Interviewer: The target is the Toprim domain of DNA primase DnaG from Caldivirga maquilingensis, and the binder is a nanobody.

Target sequence: DTVIIVEGRADVVNLIKHGYRNVIAIEGASGGIPKTVIELSRRKTTIAFTDGDRGGEMILRELLKVADIDYIARAPP

Starting nanobody: QVQLVESGGALVQPGGSLRLSCAASGFTSSFSYSRWYRQAPGKEREWVAGIRDTDGDISYEDSVEGRFTISRDDARNTVYLQMNSLKPEDTAVYYCTKAVVSGDLRFVRSYWGQGTQVTVSS

Folding the sequences together gives this model.
Amino acid sequence: DTVIIVEGRADVVNLIKHGYRNVIAIEGASGGIPKTVIELSRRKTTIAFTDGDRGGEMILRELLKVADIDYIARAPP
Amino acid sequence: QVQLVESGGALVQPGGSLRLSCAASGFTSSFSYSRWYRQAPGKEREWVAGIRDTDGDISYEDSVEGRFTISRDDARNTVYLQMNSLKPEDTAVYYCTKAVVSGDLRFVRSYWGQGTQVTVSS
């Protein structure tokens, strides 16, 4: 009952190959965080998996404003 | 020192009501989320209700919506779960939790209470 939010589609493919199933990318969401992601974060254990660079931090800050994030994982830059 | 203490669990007849309390101490963070979970014997823990501490946004699991109400008293640093129209299926240990985001945004620390037993039985 867990959802993983990632930056891009390549991250989705990689995580699915490793057996994770509820992975959602937010790449290209120029209008902000999708409403579906926000709603899922309230119901499910939510992991934000973002790059450790400045772009990943900006995305994480936006997620934290509108979604209920339970765990944060930062990839090396 | 962060601590969460639940109280209010009891034995109640079907159709009855209970109010659970979750008193929190030691929190100083900017982003946090308060939730109630429950776990019946032999079953996995399940989310019941949540409230985002920053703006008060509330959500419920479908099976409890309309019967349970989560609320917050900031002055007492306490989160409540008002449970009405209780059913035998609501029997479980109820846990309050608080997820607190670190100031550097590198991790979320989850805190759990010890739980309070709710039993709905004739």

Which site are we looking at?

Designer: A target loop, Ala67 to Asp70, with the strand after it and nearby helices. Numbering runs sequentially along each chain, without an antibody scheme. The structures are computed, so every effect on binding is a prediction rather than a measurement.

Interviewer: What does mutating the nanobody's Ser110 to Arg in CDR3 do?

Designer: It is predicted to be neutral. Neither the starting nanobody nor this design can be placed reliably on the target, so contacts offer no explanation. The start remains our baseline, the best design so far.

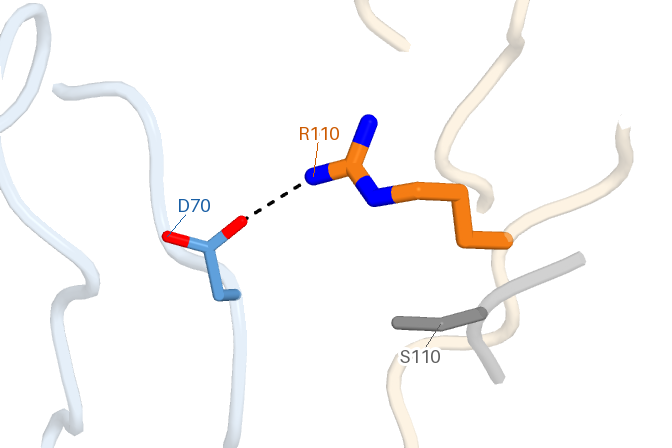
Ser110 to Arg is shown near target Asp70, with the old side chain gray, the new one orange and the target residue blue. Each close-up shows one of several predicted models, with close polar atoms joined by dashes; some don't hold up in repeat predictions, and the text doesn't count them.

Interviewer: And Thr54 to Ile with Ser59 to Gln, both in CDR2?

Designer: That design ranks lower and is dropped. Its position on the target is still uncertain, and I can't separate the effects of the two mutations.

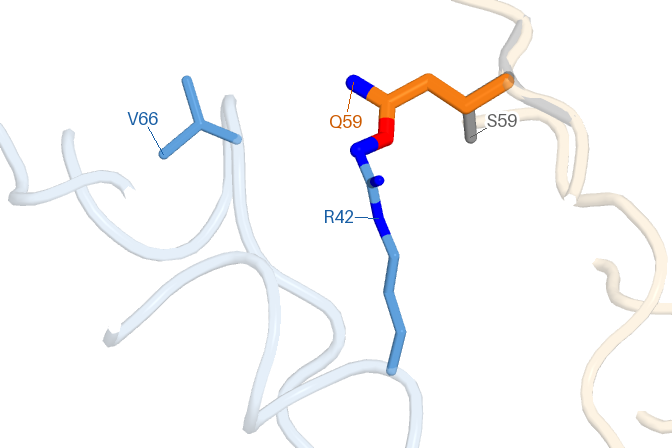
Ser59 to Gln appears beside target Arg42 and Val66, with the old binder laid onto the new pose.

Interviewer: Staying in CDR2, what about Arg52 to Ser with Asp57 to Tyr?

Designer: Predicted binding is weaker, so the baseline stands. The pair removes a positive and a negative charge, but without a dependable pose the cause is unclear.

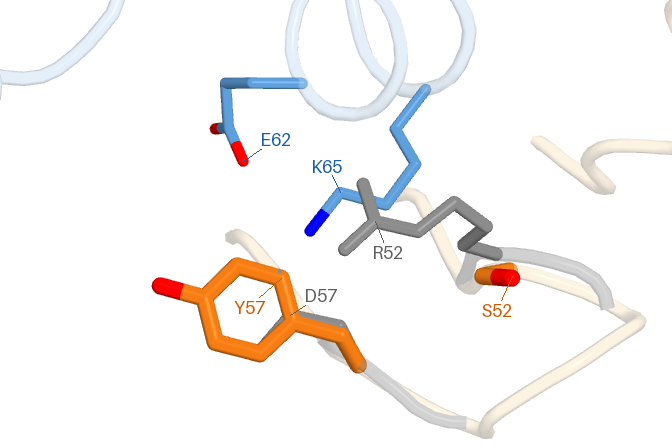
Arg52 to Ser and Asp57 to Tyr are drawn with target Glu62 and Lys65, the old binder overlaid on the new pose.

Interviewer: How about Ala99 to Lys and Val108 to Ile in CDR3?

Designer: Together they are predicted to stabilize the complex, and both enter the baseline. A defined pose now emerges. Lys99 forms salt bridges with the target's Asp68 and Asp70, while Ile108 lies against target Ile69, Asp70, Tyr71 and Ile72. A long, positive side chain plausibly suits the acidic loop, and a larger hydrophobic one may fit the adjoining strand better. Neither mutation can take the credit alone.

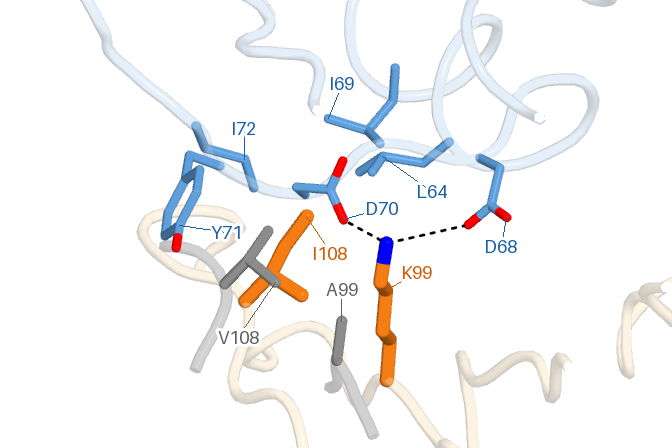
Ala99 to Lys and Val108 to Ile are shown with target Leu64 and Asp68 through Ile72.

Interviewer: What follows from Tyr33 to Gly in CDR1 plus Leu105 to Phe in CDR3?

Designer: This is expected to be a weaker binder, and we don't keep it. In the baseline, Tyr33 rests on target Asp68, and Leu105 meets Glu57, Leu60 and Arg61 on a target helix. After the mutations, the pose becomes uncertain. Glycine removes a packing surface and phenylalanine may fit the helix poorly; either could be responsible.

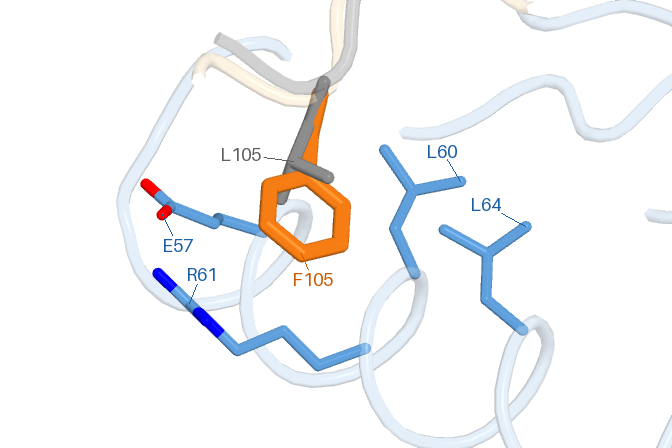
Leu105 to Phe is shown beside target Glu57, Leu60, Arg61 and Leu64.

Interviewer: Suppose it's Tyr33 to Arg, along with Ile108 to Val?

Designer: The pair is predicted to be deleterious, leaving the baseline unchanged. The nanobody again lacks a reliable placement. Arginine might seem a natural partner for target Asp68, but it replaces an aromatic ring, while valine shortens the side chain lying along the target strand. Either change might cost packing.

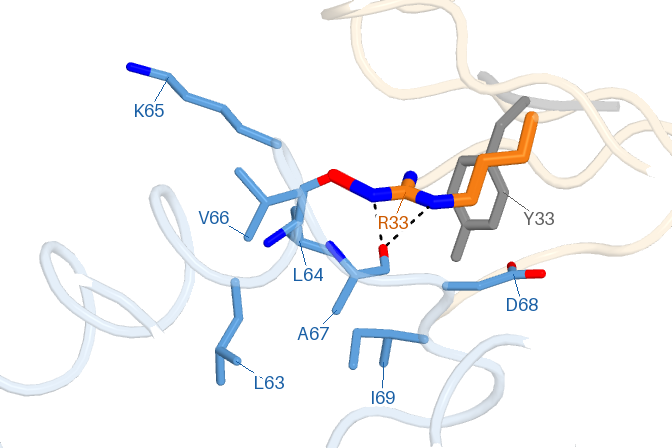
Tyr33 to Arg appears with the target stretch from Leu63 to Ile69.

Interviewer: What about Phe31 to Ile alone, in CDR1?

Designer: It ranks about the same and isn't carried forward. Phe31 touches target Lys65, whereas isoleucine finds no lasting partner. The binder's Arg52 also loses its packing and backbone hydrogen bond with target Val66. Those contacts appear dispensable here.

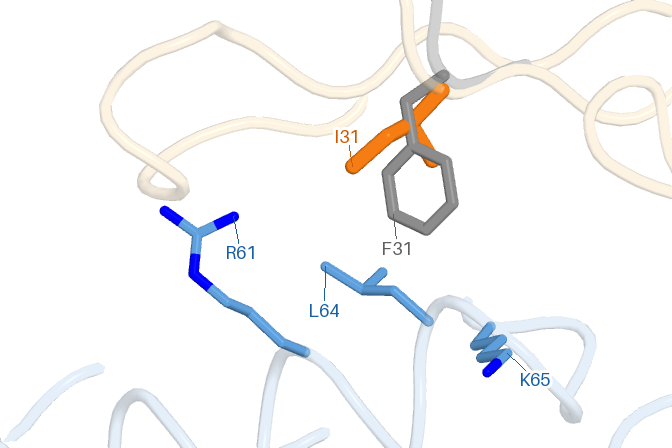
Phe31 to Ile is drawn near target Arg61, Leu64 and Lys65.

Interviewer: And Arg35 to Asp in CDR1 with Ser59 to Ile in CDR2?

Designer: They are predicted to destabilize the complex, so neither stays. Arg35 makes salt bridges with target Asp68 and Asp70 in the baseline, and Ser59 touches target Arg42. The new design has no trustworthy pose. Putting a negative charge beside the acidic loop probably causes repulsion, though Ile59 may contribute too.

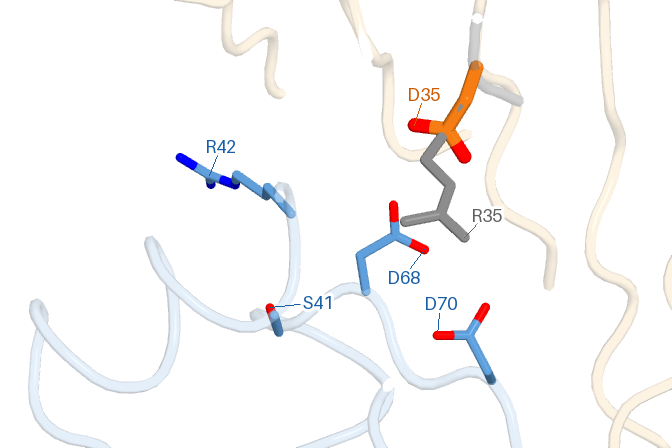
Arg35 to Asp is laid onto the earlier pose, with target Ser41, Arg42, Asp68 and Asp70.

Interviewer: How does Ile108 to Arg fare by itself?

Designer: Predicted binding is much weaker, and isoleucine stays. Its packing along target Ile69 to Ile72 gives way to an unresolved pose. This single mutation shows that the position matters. I infer that it prefers a compact hydrophobic group to a long, charged one, even with target Asp70 nearby.

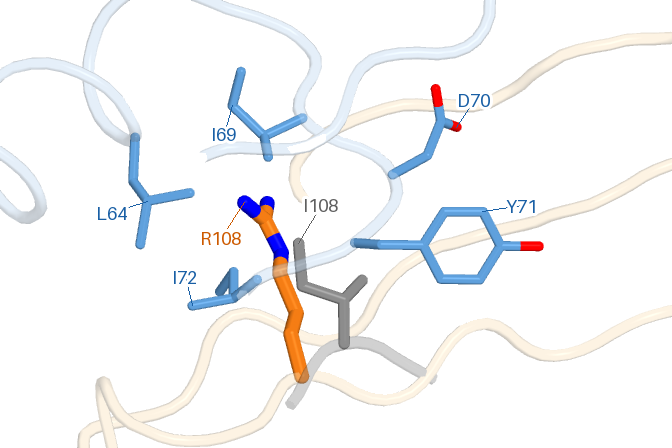
Ile108 to Arg is shown against target Leu64 and Ile69 through Ile72.

Interviewer: What happens with Arg35 to Ser and Leu105 to Lys?

Designer: The design ranks far lower and is set aside. Serine cannot reproduce Arg35's salt bridges to the target loop. Lysine brings a charge to where leucine nestles against target Glu57, Leu60 and Arg61. Both are plausible costs, but the resulting pose is too uncertain to check.

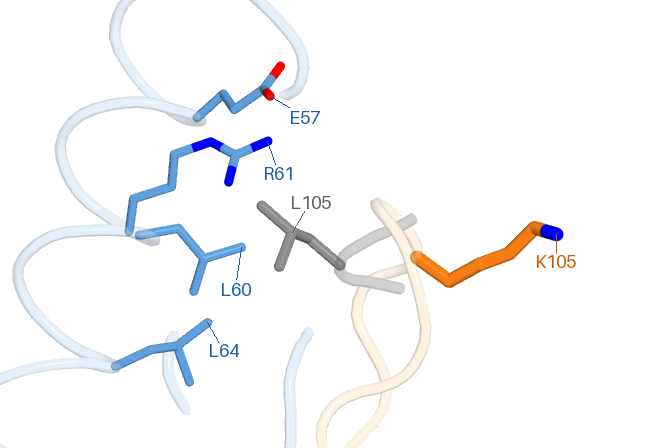
Leu105 to Lys is superimposed on the earlier pose beside target Glu57, Leu60, Arg61 and Leu64.

Interviewer: What if Asp57 to Tyr is paired with Ser59 to Gln?

Designer: Predicted binding is much stronger, and this becomes the baseline. Position 57 trades a salt bridge with target Arg42 for packing against target Lys65 and Val66. Where Ser59 simply touches Arg42, Gln59 hydrogen-bonds to it and to the backbone of Val66, and also packs against that valine. The ring's broad surface and glutamine's longer reach probably suit this helix end.

Elsewhere, binder Arg35 gains a hydrogen bond to the target's Ala67 backbone, and framework Tyr37 gains one to target Asp68. Binder Arg52 leaves target Arg42 and Val66 and ends up near target Lys65. Both mutations also occur in earlier, lower-ranking pairs, so their value seems to depend on the surrounding sequence.

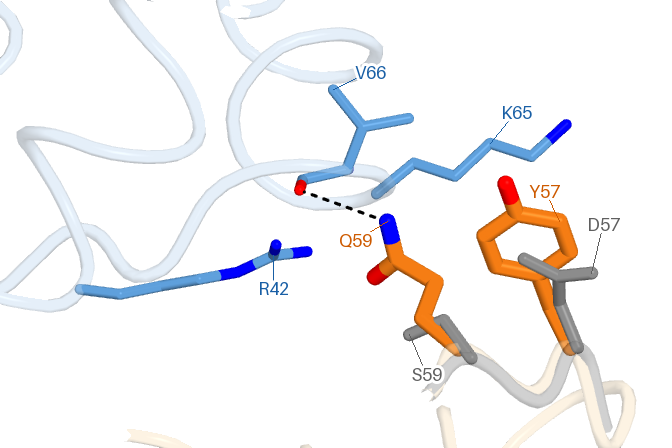
Asp57 to Tyr and Ser59 to Gln appear with target Arg42, Lys65 and Val66, the old binder laid onto the new pose.

Interviewer: On that baseline, what does Thr54 to Ile do alone?

Designer: It is predicted to be strongly deleterious, so threonine remains. Neither side chain touches the target consistently, and direct contacts don't explain the result. However, binder Gln59 loses its hydrogen bond to the target's Val66 backbone, and binder Lys99 loses packing with target Asp68 and Ile69. An indirect effect on CDR2's shape is possible.

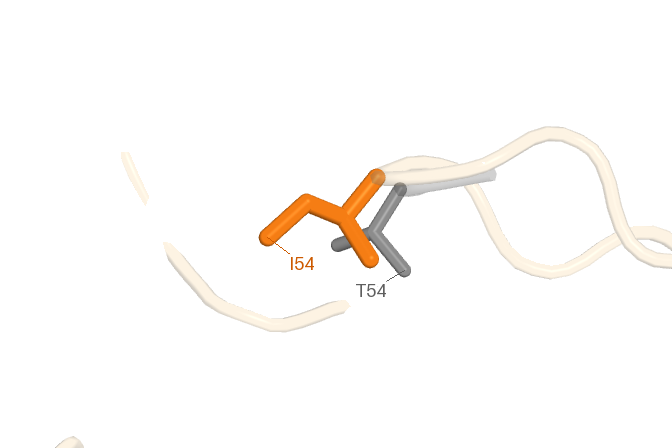
Thr54 to Ile is shown with no target residue close enough to draw.

Interviewer: And Tyr33 to His with Arg35 to Thr, both in CDR1?

Designer: This is expected to be a much weaker binder and is discarded. Tyr33 now rests on target Leu64 in the baseline, while histidine only grazes target Asp68. Threonine loses arginine's salt bridge to Asp68 and its hydrogen bond to the target's Ala67 backbone. Binder Tyr57 also leaves target Lys65, and Gln59 loses its backbone hydrogen bond. The shorter side chains may fail to hold the neighboring CDR2 contacts in place.

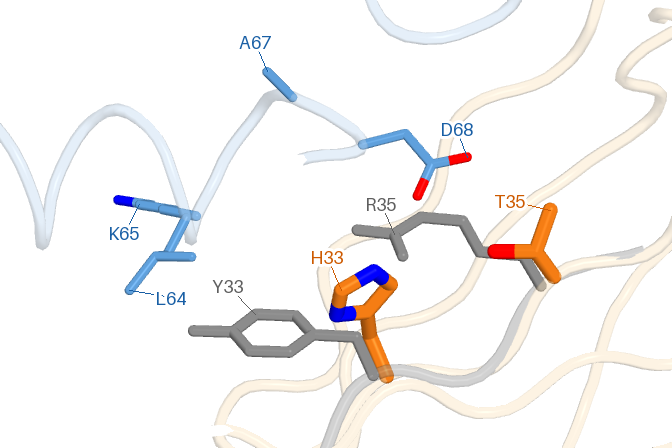
Tyr33 to His and Arg35 to Thr are drawn with target Leu64, Lys65, Ala67 and Asp68.

Interviewer: What about Tyr33 to Ser with Gln59 to Ser?

Designer: That ranks far lower, so the baseline holds. Ser33 hydrogen-bonds to target Asp68 but gives up the packing on target Leu64. Ser59 touches target Arg42 without glutamine's hydrogen bonds, and binder Lys99 loses packing against target Asp68 and Ile69. The new polar contact apparently cannot make up for what the larger residues provide.

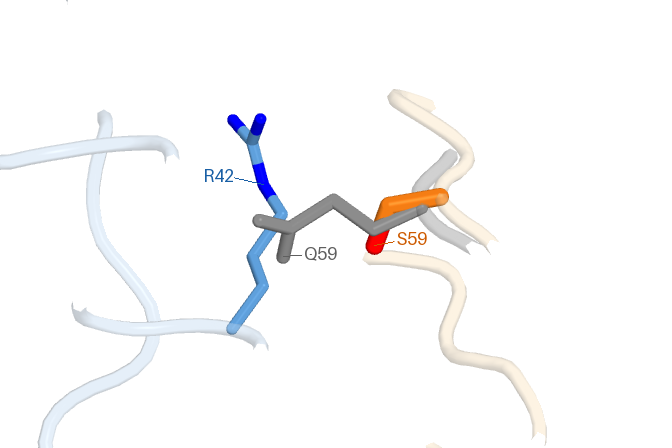
Gln59 to Ser appears beside target Arg42, with the old binder overlaid on the new pose.

Interviewer: How does Arg52 to Ser do on its own?

Designer: It is predicted to be beneficial and joins the baseline. Arg52 presses against target Lys65, bringing positive charges together. Serine makes no persistent target contact, and binder Tyr33 gains packing on that lysine. Relief of repulsion, perhaps with more room for the ring, is the likely reason. The same mutation is part of a lower-ranking pair on the starting nanobody, so the benefit may require this interface.

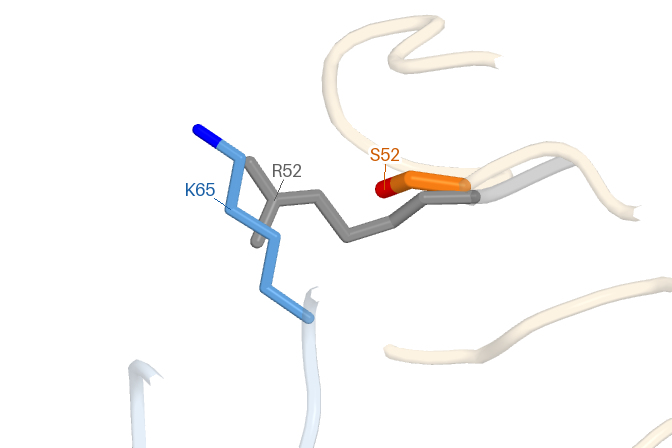
Arg52 to Ser is shown next to target Lys65.

Interviewer: What comes of Lys99 to Leu with Leu105 to Ser?

Designer: They are predicted to destabilize the complex greatly, and neither is kept. Lys99 lies along the target loop, forming salt bridges with Asp68 and Asp70 and a hydrogen bond to the Ile69 backbone. Leucine's side chain can make no such polar contacts, and Ser105 offers the target helix little surface. Either loss could explain why the pose is no longer well defined.

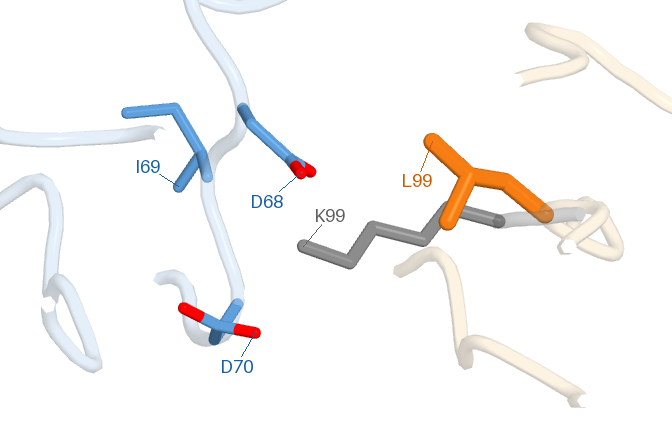
Lys99 to Leu is laid onto the earlier pose beside target Asp68, Ile69 and Asp70.

Interviewer: And Arg35 to Tyr with Lys99 to Asn?

Designer: Predicted binding is far weaker, so the baseline is unchanged. The positive charges facing target Asp68 are gone, and no convincing pose remains. Tyrosine and asparagine can form hydrogen bonds, but together they seem unable to replace the salt bridges.

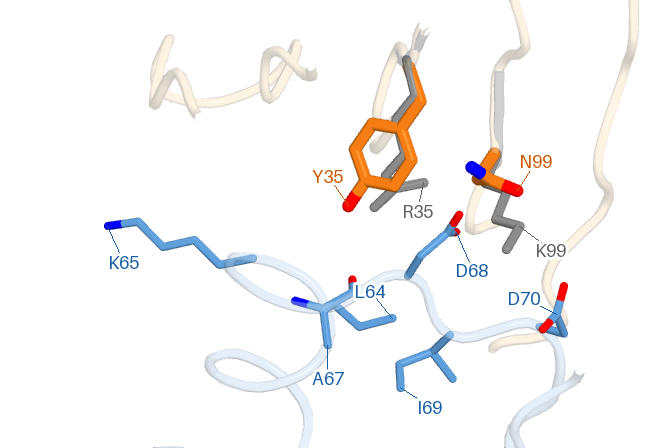
Arg35 to Tyr and Lys99 to Asn are superimposed on the earlier pose, with target Leu64, Lys65 and Ala67 through Asp70.

Interviewer: Which design is best overall?

Designer: The one carrying Arg52 to Ser, Asp57 to Tyr, Ser59 to Gln, Ala99 to Lys and Val108 to Ile. It ranks far higher than the start, and its interface is predicted with confidence.

Final nanobody: QVQLVESGGALVQPGGSLRLSCAASGFTSSFSYSRWYRQAPGKEREWVAGISDTDGYIQYEDSVEGRFTISRDDARNTVYLQMNSLKPEDTAVYYCTKKVVSGDLRFIRSYWGQGTQVTVSS

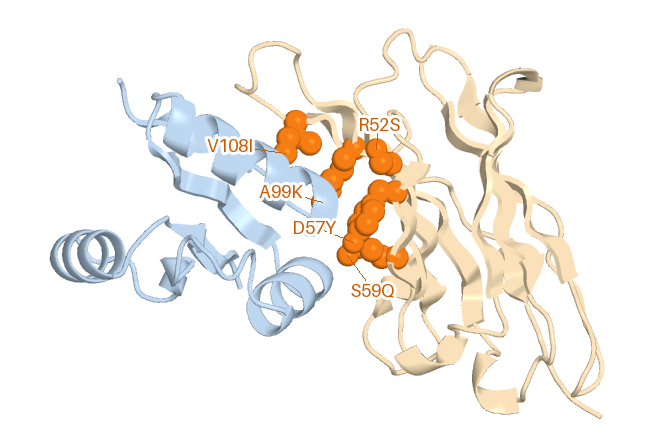
The whole final complex shows the target in pale blue and the binder in pale orange, with side chains that differ from the start as orange spheres.

Interviewer: So what does this target want from a binder?

Designer: The predictions favor positive charge aimed at its acidic loop: binder Arg35 at target Asp68, and binder Lys99 at Asp68 and Asp70, supported by a hydrogen bond from framework Tyr37. Around that, they favor aliphatic packing, with binder Ile108 along the strand and Leu105 and Val101 on the helix. The binder's aromatic Tyr33 and Tyr57 cover the target's Leu64 and Lys65 patch, its Gln59 offers an amide to the target's Val66 backbone, and framework Trp47 rests on target Arg42. Many of these positions change only in pairs, and some never change, so their individual weights are uncertain.

On the binder, the predictions also favor a small, neutral residue at 52 and keeping Thr54, although neither touches the target steadily. They argue against removing or reversing the charges facing the loop, shrinking Tyr33, putting charge at 108 or possibly 105, and leaving a positive side chain beside target Lys65.